The target is the 14 kDa subunit of octopus replication protein A, or possibly one domain of it: MSTLKQVISRINGSMMPKFQGRKACLLGIAEGVDSSGLSFQLKTCDNVNVKVYLTEPLNEYVGGLTEVFGEVSSNTSINCHDYVLFTKEQTDSFDMEMYNTAVEMISKYPEKYLVGVRNVK

The starting design is a 91-residue minibinder: NNEFERLFSLADRPFFDEAIGLGRIVDDEKEREEIGDFIIRSLELILNNSDEEEVERRIEELAKEYPDISPEIKKLLIRMLKYAVKNRRRR

Predicted complex (target, then binder):
């Protein structure tokens, strides 16, 4: 029995303006954790720098390929609900151009594209 | 279907999600069926063959059996499948 389902679209940085206030999945390379540990920079799959805001300070190293699930809060920021870190080996082998091409192609068909995405809670 | 999940570890999940999405955006029922069949047969090649170069070559040959898949989708699927071949040993 399910009471609540949420569909979370995979987006790139260029899509952020139209996703303000909406949940999204944003993939990129994590860089630059601020001194409080409450935010870090993510260079998205289309090379946009996005600030990722956390609700609690980081207790682990964040760098490399990172998947962020959250709510878009501005053209260049996202409020993170959950994130997935990948290994250095995964980061080094990941074909970001291929990923971004798929994101852009799928984005052209929003009414036909429904992804049964795990609910981040 | 459990074999798909074992081939595509959590680490490869972003590509797997996008491959499924590409099959879902297609309106033409025959093209959609061909995409699904191509993906399944390619994953079987990946599962049953340890020689990466041979598997990649056979995936490209297999793609020729699916003329109704649009060229731009087919190119992207082949690239995704080749990525899967390269990364199956890392899980």
């Amino acid at each position: 029995m399910s009471t609540l389902k949420q569909v979370i679209s995979r987006i790139n940085g260029s899509m952020m303006p139209k996703f303000q206030g909406r949940k999204a999945c944003l993939l990129g390379i994590a860089e630059g954790v601020d001194s409080s540990g409450l935010s870090f920079q993510l260079k998205t799959c289309d090379n946009v720098n996005v600030k990722v805001y956390l609700t609690e300070p980081l207790n682990e190293y964040v760098g490399g390929l990172t998947e962020v699930f959250g709510e878009v809060s501005s053209n260049t920021s996202i409020n993170c609900h959950d994130y997935v870190l990948f290994t250095k080996e995964q980061t080094d082998s990941f074909d970001m151009e291929m990923y971004n091409t798929a994101v852009e192609m799928i984005s052209k068909y929003p009414e036909k594209y429904l992804v049964g995405v795990r609910n981040v809670k | 279907n459990n074999e798909f999940e074992r081939l595509f570890s959590l680490a490869d999940r972003p590509f797997f999600d996008e491959a499924i999405g590409l099959g879902r955006i297609v309106d033409d029922e025959k093209e959609r069926e061909e995409i699904g069949d191509f993906i399944i047969r390619s994953l079987e090649l990946i599962l049953n063959n340890s020689d990466e170069e041979e598997v990649e070559r056979r995936i490209e040959e297999l793609a020729k059996e699916y003329p109704d898949i649009s060229p731009e989708i087919k190119k992207l699927l082949i690239r995704m499948l080749k990525y899967a071949v390269k990364n199956r040993r890392r899980r």

The site on the target combines strand residues, among them Leu27, Glu67, Val84 and Phe86, with a mostly helical stretch from Gln90 to Lys108. Loops contribute Arg10, Phe94, Asp95, Tyr109 and Lys112. All structures and binding effects described here are computational predictions, with no experimental measurement behind them.

Each candidate is compared with the parent sequence, meaning the best design so far. The first parent is the starting design, which the calculation cannot place on the target with confidence.

## Candidate 1: F15Y

F15Y adds a hydroxyl to Phe15, a residue of binder helix 2 with no established contacts. The candidate comes out behind in the prediction. Its placement is also uncertain, so no particular interaction accounts for the loss.

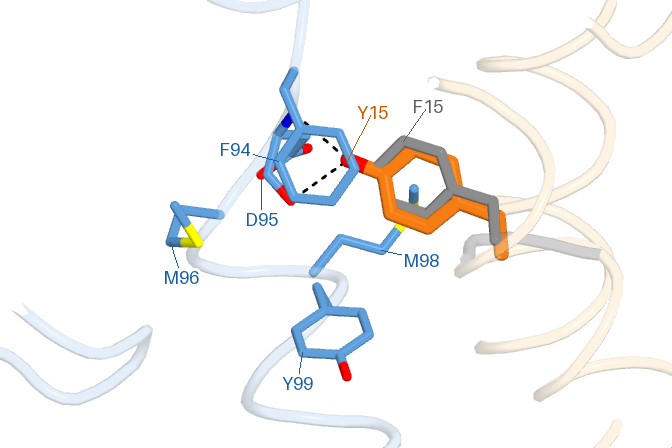
F15Y near target Phe94, Asp95, Met98 and Tyr99, with the old side chain gray, the new one orange and target residues blue. Here and below, any dashes link polar atoms that lie close in one sampled model; the text goes by what most predictions agree on, which may be fewer bonds.

## Candidate 2: R24I

In binder helix 2, R24I exchanges a long, positive side chain, whose partners are unknown, for a branched hydrocarbon. The calculation disfavors it. The complex remains poorly defined, leaving the cause open.

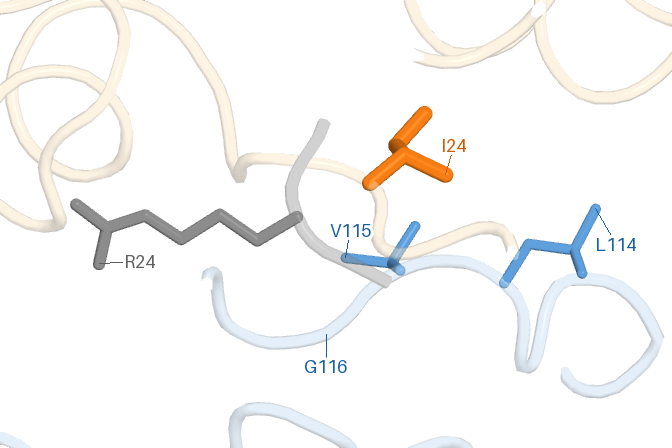
R24I beside target Leu114, Val115 and Gly116, with the old binder laid onto the new pose.

## Candidate 3: Y83L

Tyr83, in binder helix 5, has no dependable contacts, and Y83L removes its aromatic ring and hydroxyl. Weaker binding is predicted. Leu83 cannot be located against the target either.

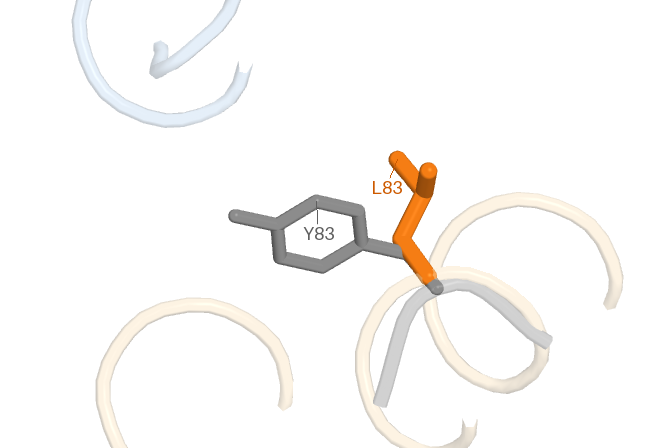
Y83L, with the old binder overlaid on the new pose and no target residue close enough to draw.

## Candidate 4: G21E

G21E introduces an acidic side chain at Gly21 of binder helix 2, whose surroundings on the target are unresolved. This candidate falls behind in the prediction. Glutamate generally suits a helix better than glycine does, but no reliable binding arrangement emerges.

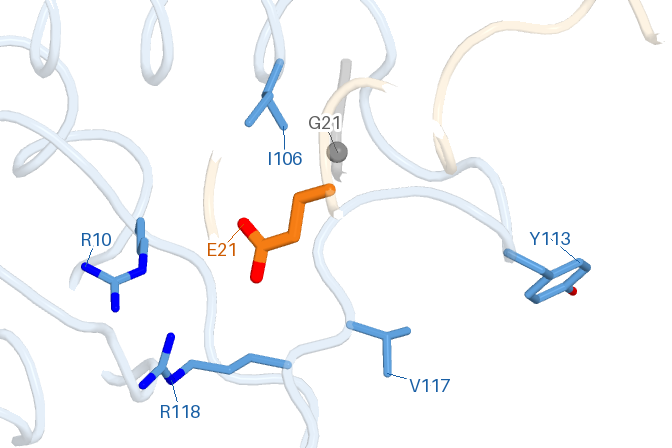
G21E near target Arg10, Ile106, Tyr113, Val117 and Arg118.

## Candidate 5: Y83I

Y83I returns to the binder's Tyr83, still without known partners, and substitutes isoleucine. The mutation is disfavored by the calculation. Neither aliphatic replacement improves on tyrosine, although the uncertain structures cannot show why.

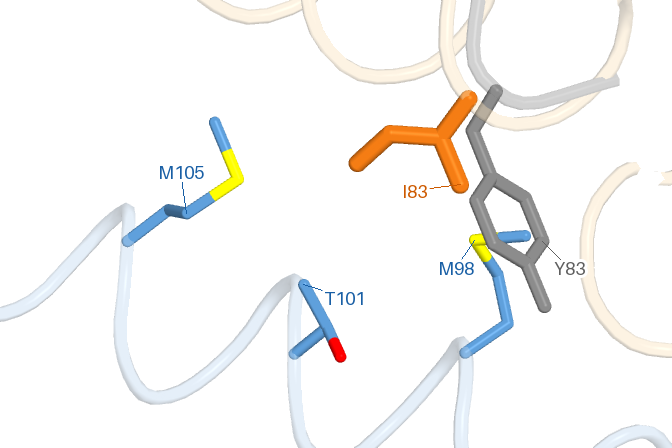
Y83I near target Met98, Thr101 and Met105, with the old binder superimposed on the new pose.

## Candidate 6: D17E

D17E keeps the negative charge of Asp17 in binder helix 2 and lengthens the side chain by a methylene. No contacts can be assigned to the aspartate. The candidate is predicted to bind more weakly, and the extra reach yields no trustworthy interface.

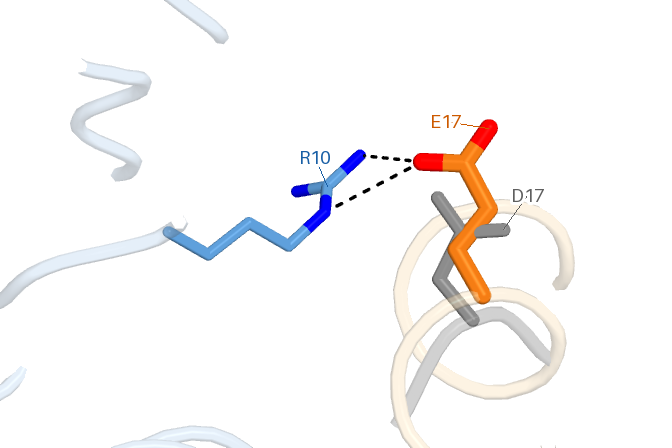
D17E beside target Arg10.

## Candidate 7: L22V

L22V shortens Leu22, another residue of binder helix 2 with undetermined neighbors. The prediction puts it behind the parent sequence. Valine is less suited to helices, which may contribute, but there are no firm contacts to interpret.

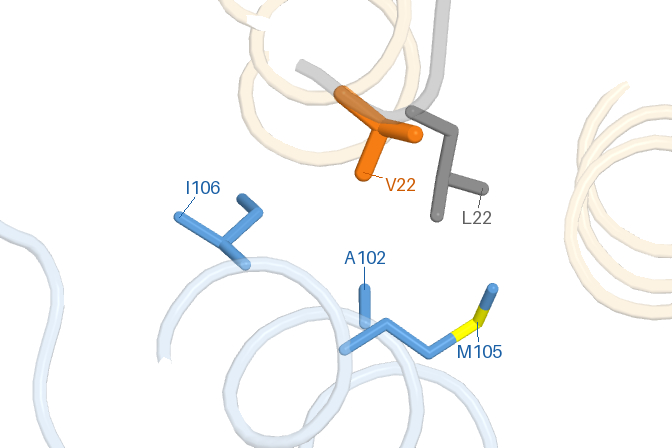
L22V near target Ala102, Met105 and Ile106.

## Candidate 8: R79M

Arg79 of binder helix 5 has no identifiable partner, and R79M removes its charge while keeping a long, flexible chain. The calculation disfavors the exchange. The binder's position stays unsettled, so the reason is unclear.

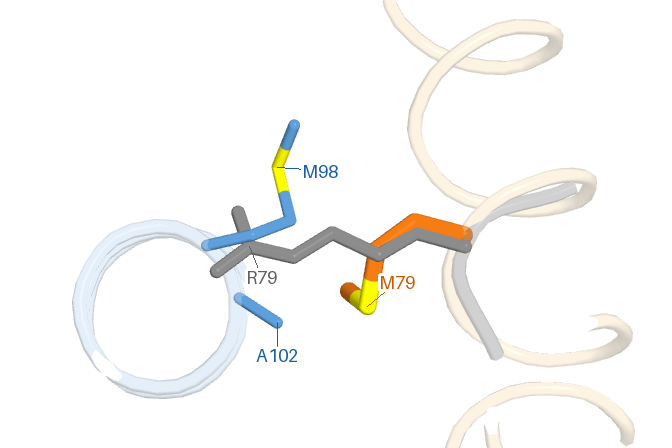
R79M near target Met98 and Ala102, with the old binder laid onto the new pose.

## Candidate 9: R13Y

R13Y puts a neutral aromatic ring in place of Arg13 in binder helix 2, where contacts are likewise undefined. Predicted binding weakens. The tyrosine has no secure position on the target from which to infer a cause.

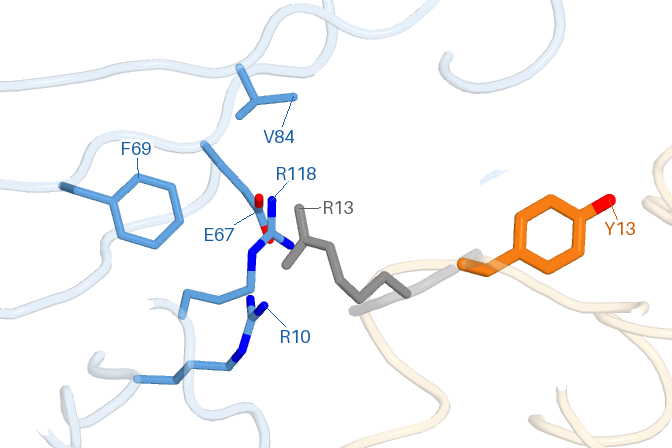
R13Y among target Arg10, Glu67, Phe69, Val84 and Arg118.

## Candidate 10: F15R

F15R replaces the hydrophobic ring of the binder's Phe15, as yet unplaced, with a positive side chain. It comes out behind in the prediction, again without a credible interface. Both more polar replacements have now lost to phenylalanine, and the starting design remains the parent sequence.

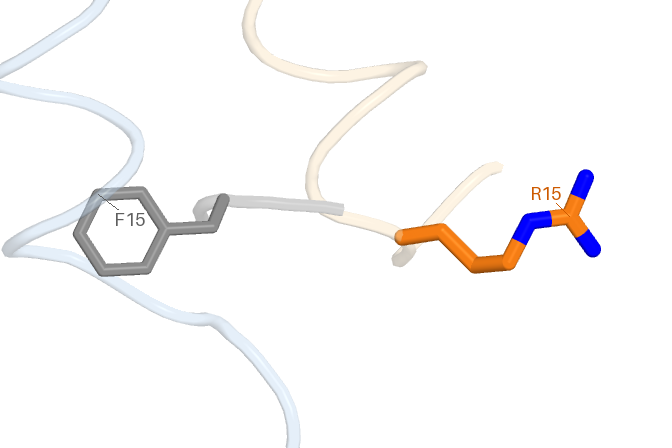
F15R, with the old binder overlaid on the new pose and no target residue within drawing range.

## Candidate 11: I25A

I25A trims Ile25 of binder helix 2, which has no assignable contacts, to a methyl group. The candidate comes out far ahead in the prediction and becomes the parent sequence.

The binder now takes up a defined position, with Ala25 resting against target Tyr109. A plausible inference is that isoleucine is too bulky here, whereas alanine lets the helix approach closely enough for its other side chains to engage. Alanine's strong helical preference may also help.

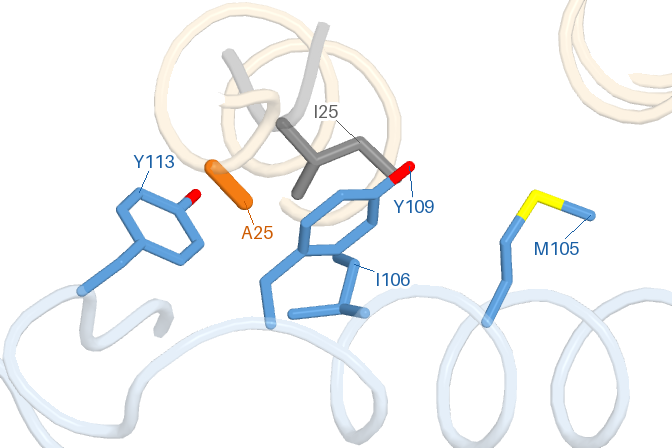
I25A near target Met105, Ile106, Tyr109 and Tyr113.

## Candidate 12: F15Y

F15Y is now applied to the parent sequence carrying Ala25. Here the binder's Phe15 nestles among target Phe94, Asp95, Met98 and Tyr99. The calculation strongly disfavors the mutation.

Tyr15 keeps the contacts with Phe94, Met98 and Tyr99 and forms a hydrogen bond to the backbone of Asp95. Elsewhere, binder Pro14 reaches target Phe86, and binder Arg13 no longer lies close to the like-charged target Arg10. However, binder Ala11 loses target Gln90, and binder Leu22 loses target Met105. Accommodating a polar group in this largely hydrophobic pocket probably shifts the helix, at a cost the hydrogen bond does not repay.

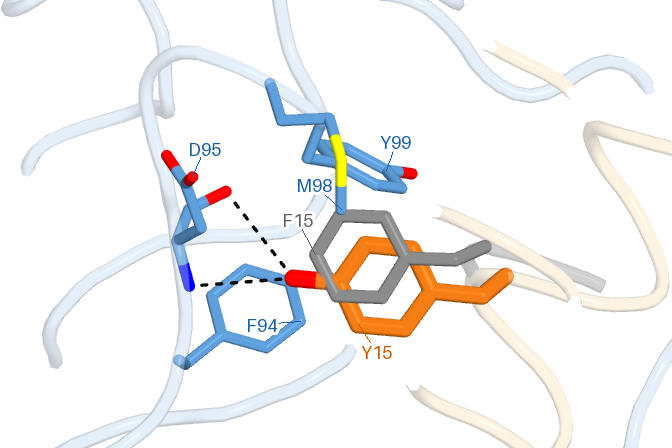
F15Y among target Phe94, Asp95, Met98 and Tyr99.

## Candidate 13: R24M

The binder's Arg24 lies against target Tyr113, and R24M makes it neutral and somewhat shorter. The candidate is predicted to bind more weakly. Met24 only grazes target Tyr113 and Leu114. Together with the earlier isoleucine, this suggests that a hydrophobic side chain is a poor substitute for arginine's reach or polarity here.

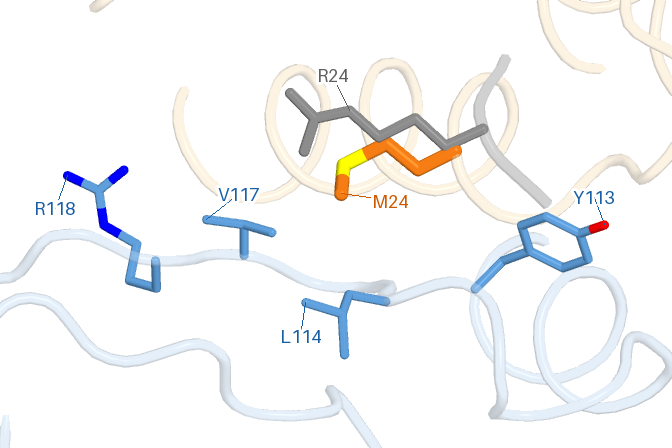
R24M near target Tyr113, Leu114, Val117 and Arg118.

## Candidate 14: R79H

R79H alters the binder's Arg79, which forms salt bridges with target Asp95 and Glu97 and leans on Met98. The candidate drops far behind in the prediction, and the binder can no longer be placed reliably. Histidine is shorter and mostly uncharged, so it is unlikely to sustain those bridges. The methionine tried earlier also lacks the charge, consistent with a need for a long, positive side chain.

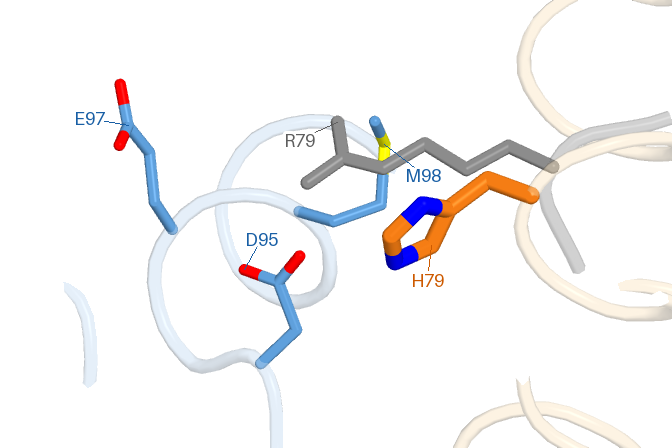
R79H beside target Asp95, Glu97 and Met98.

## Candidate 15: A25M

A25M lengthens the binder's Ala25, whose methyl group meets target Tyr109. Much weaker binding is predicted, even though Met25 touches target Ile106, Tyr113 and Val115 as well as Tyr109. A wider set of contacts need not mean a better fit. Since methionine and isoleucine both trail alanine, bulk here probably prevents the helix from seating closely.

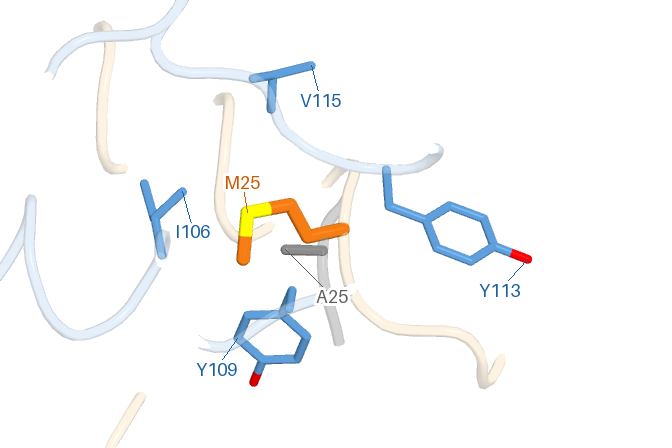
A25M among target Ile106, Tyr109, Tyr113 and Val115.

## Candidate 16: M80F

Met80 in binder helix 5 sits against target Met98, and M80F replaces its flexible chain with a rigid ring. This mutation is heavily disfavored by the calculation. Phe80 makes only a glancing contact with Met98, while binder Arg24 picks up target Val115. The ring may be unable to follow the surface as methionine does.

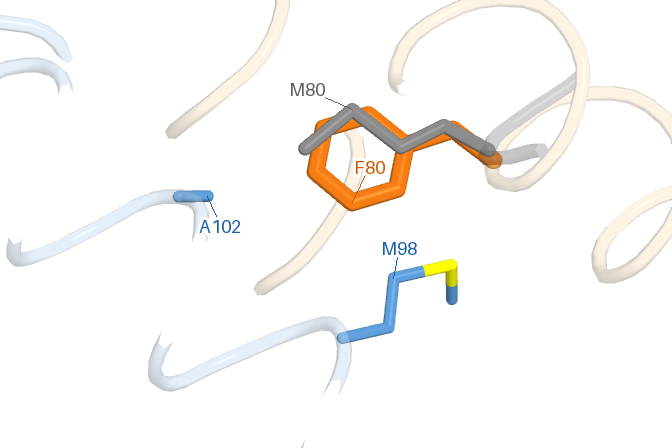
M80F near target Met98 and Ala102.

## Candidate 17: R13L

R13L removes the charge of the binder's Arg13, which forms a salt bridge with target Glu67 but also lies near the positive target Arg10. The prediction places the candidate far behind, and the defined binding arrangement is lost. The attraction to Glu67 apparently matters more than any repulsion from Arg10. Neither leucine nor the earlier tyrosine can supply that charge pairing.

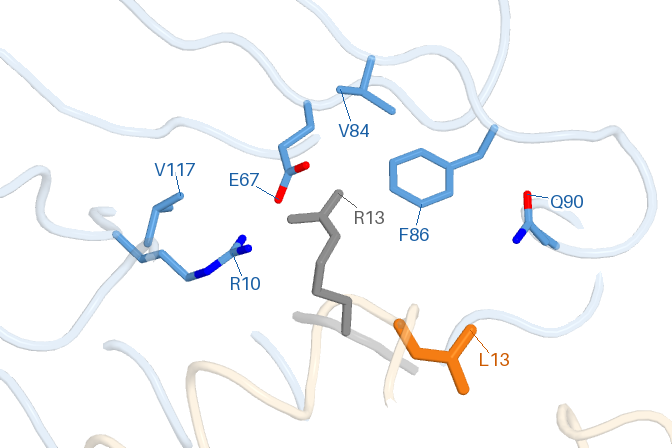
R13L near target Arg10, Glu67, Val84 and Phe86.

## Candidate 18: L76W

Leu76 in binder helix 5 contacts target Thr101, Ala102 and Met105, and L76W replaces it with a broad indole ring. The candidate is predicted to bind more tightly, and the mutation is kept.

Trp76 retains those partners, extends to target Met98 and forms a hydrogen bond to its backbone. Binder Glu18 gives up contacts with target Arg10 and Ile106, and binder Ile73 leaves target Met105. The indole likely compensates by covering more of the target helix while its NH finds an acceptor.

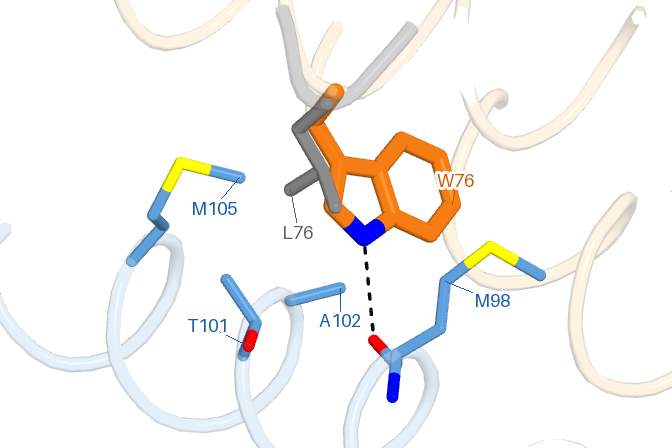
L76W against target Met98, Thr101, Ala102 and Met105.

## The resulting design

The best design overall carries I25A/L76W: NNEFERLFSLADRPFFDEAIGLGRAVDDEKEREEIGDFIIRSLELILNNSDEEEVERRIEELAKEYPDISPEIKKWLIRMLKYAVKNRRRR

It comes out far ahead of the starting design in the prediction, and its interface is modelled with confidence.

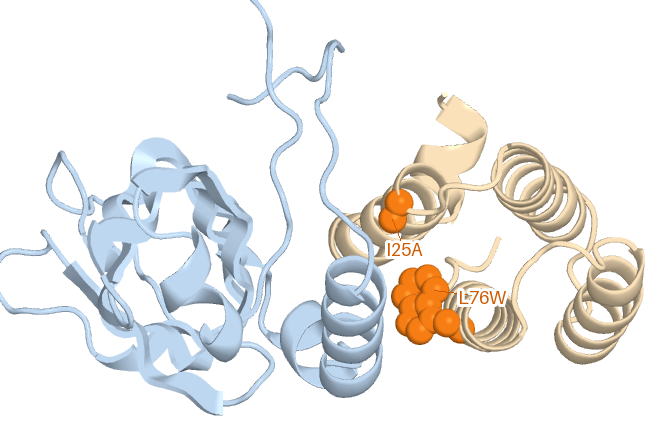
The whole final complex, with the target pale blue, the binder pale orange and the side chains that differ from the start as orange spheres.

## What the target asks of a binder

The predictions favor a hydrophobic center supplied by binder helices 2 and 5. Phe15 fits among target Phe94, Met98 and Tyr99, while tryptophan at 76 and flexible methionine at 80 also bear on Met98. Binder Leu10, Ala11 and Pro14 cover the strand residues Leu27, Val84 and Phe86, and Leu22 meets target Met105 and Ile106. Position 25, facing target Tyr109, does best with a small side chain.

Around this center, the calculation favors complementary charges: binder Arg13 for target Glu67, and binder Arg79 for target Asp95 and Glu97. Binder Asp17 and Asp27 pair with target Arg10 and Lys112, respectively, and binder Tyr83 forms a hydrogen bond to the backbone of target Ser93, though no candidate isolates these interactions in a well-defined complex.

The changes to avoid, by these predictions, are bulk at binder position 25, added polarity at 15, a rigid ring at 80, and uncharged replacements for the arginines at 13, 24 and 79.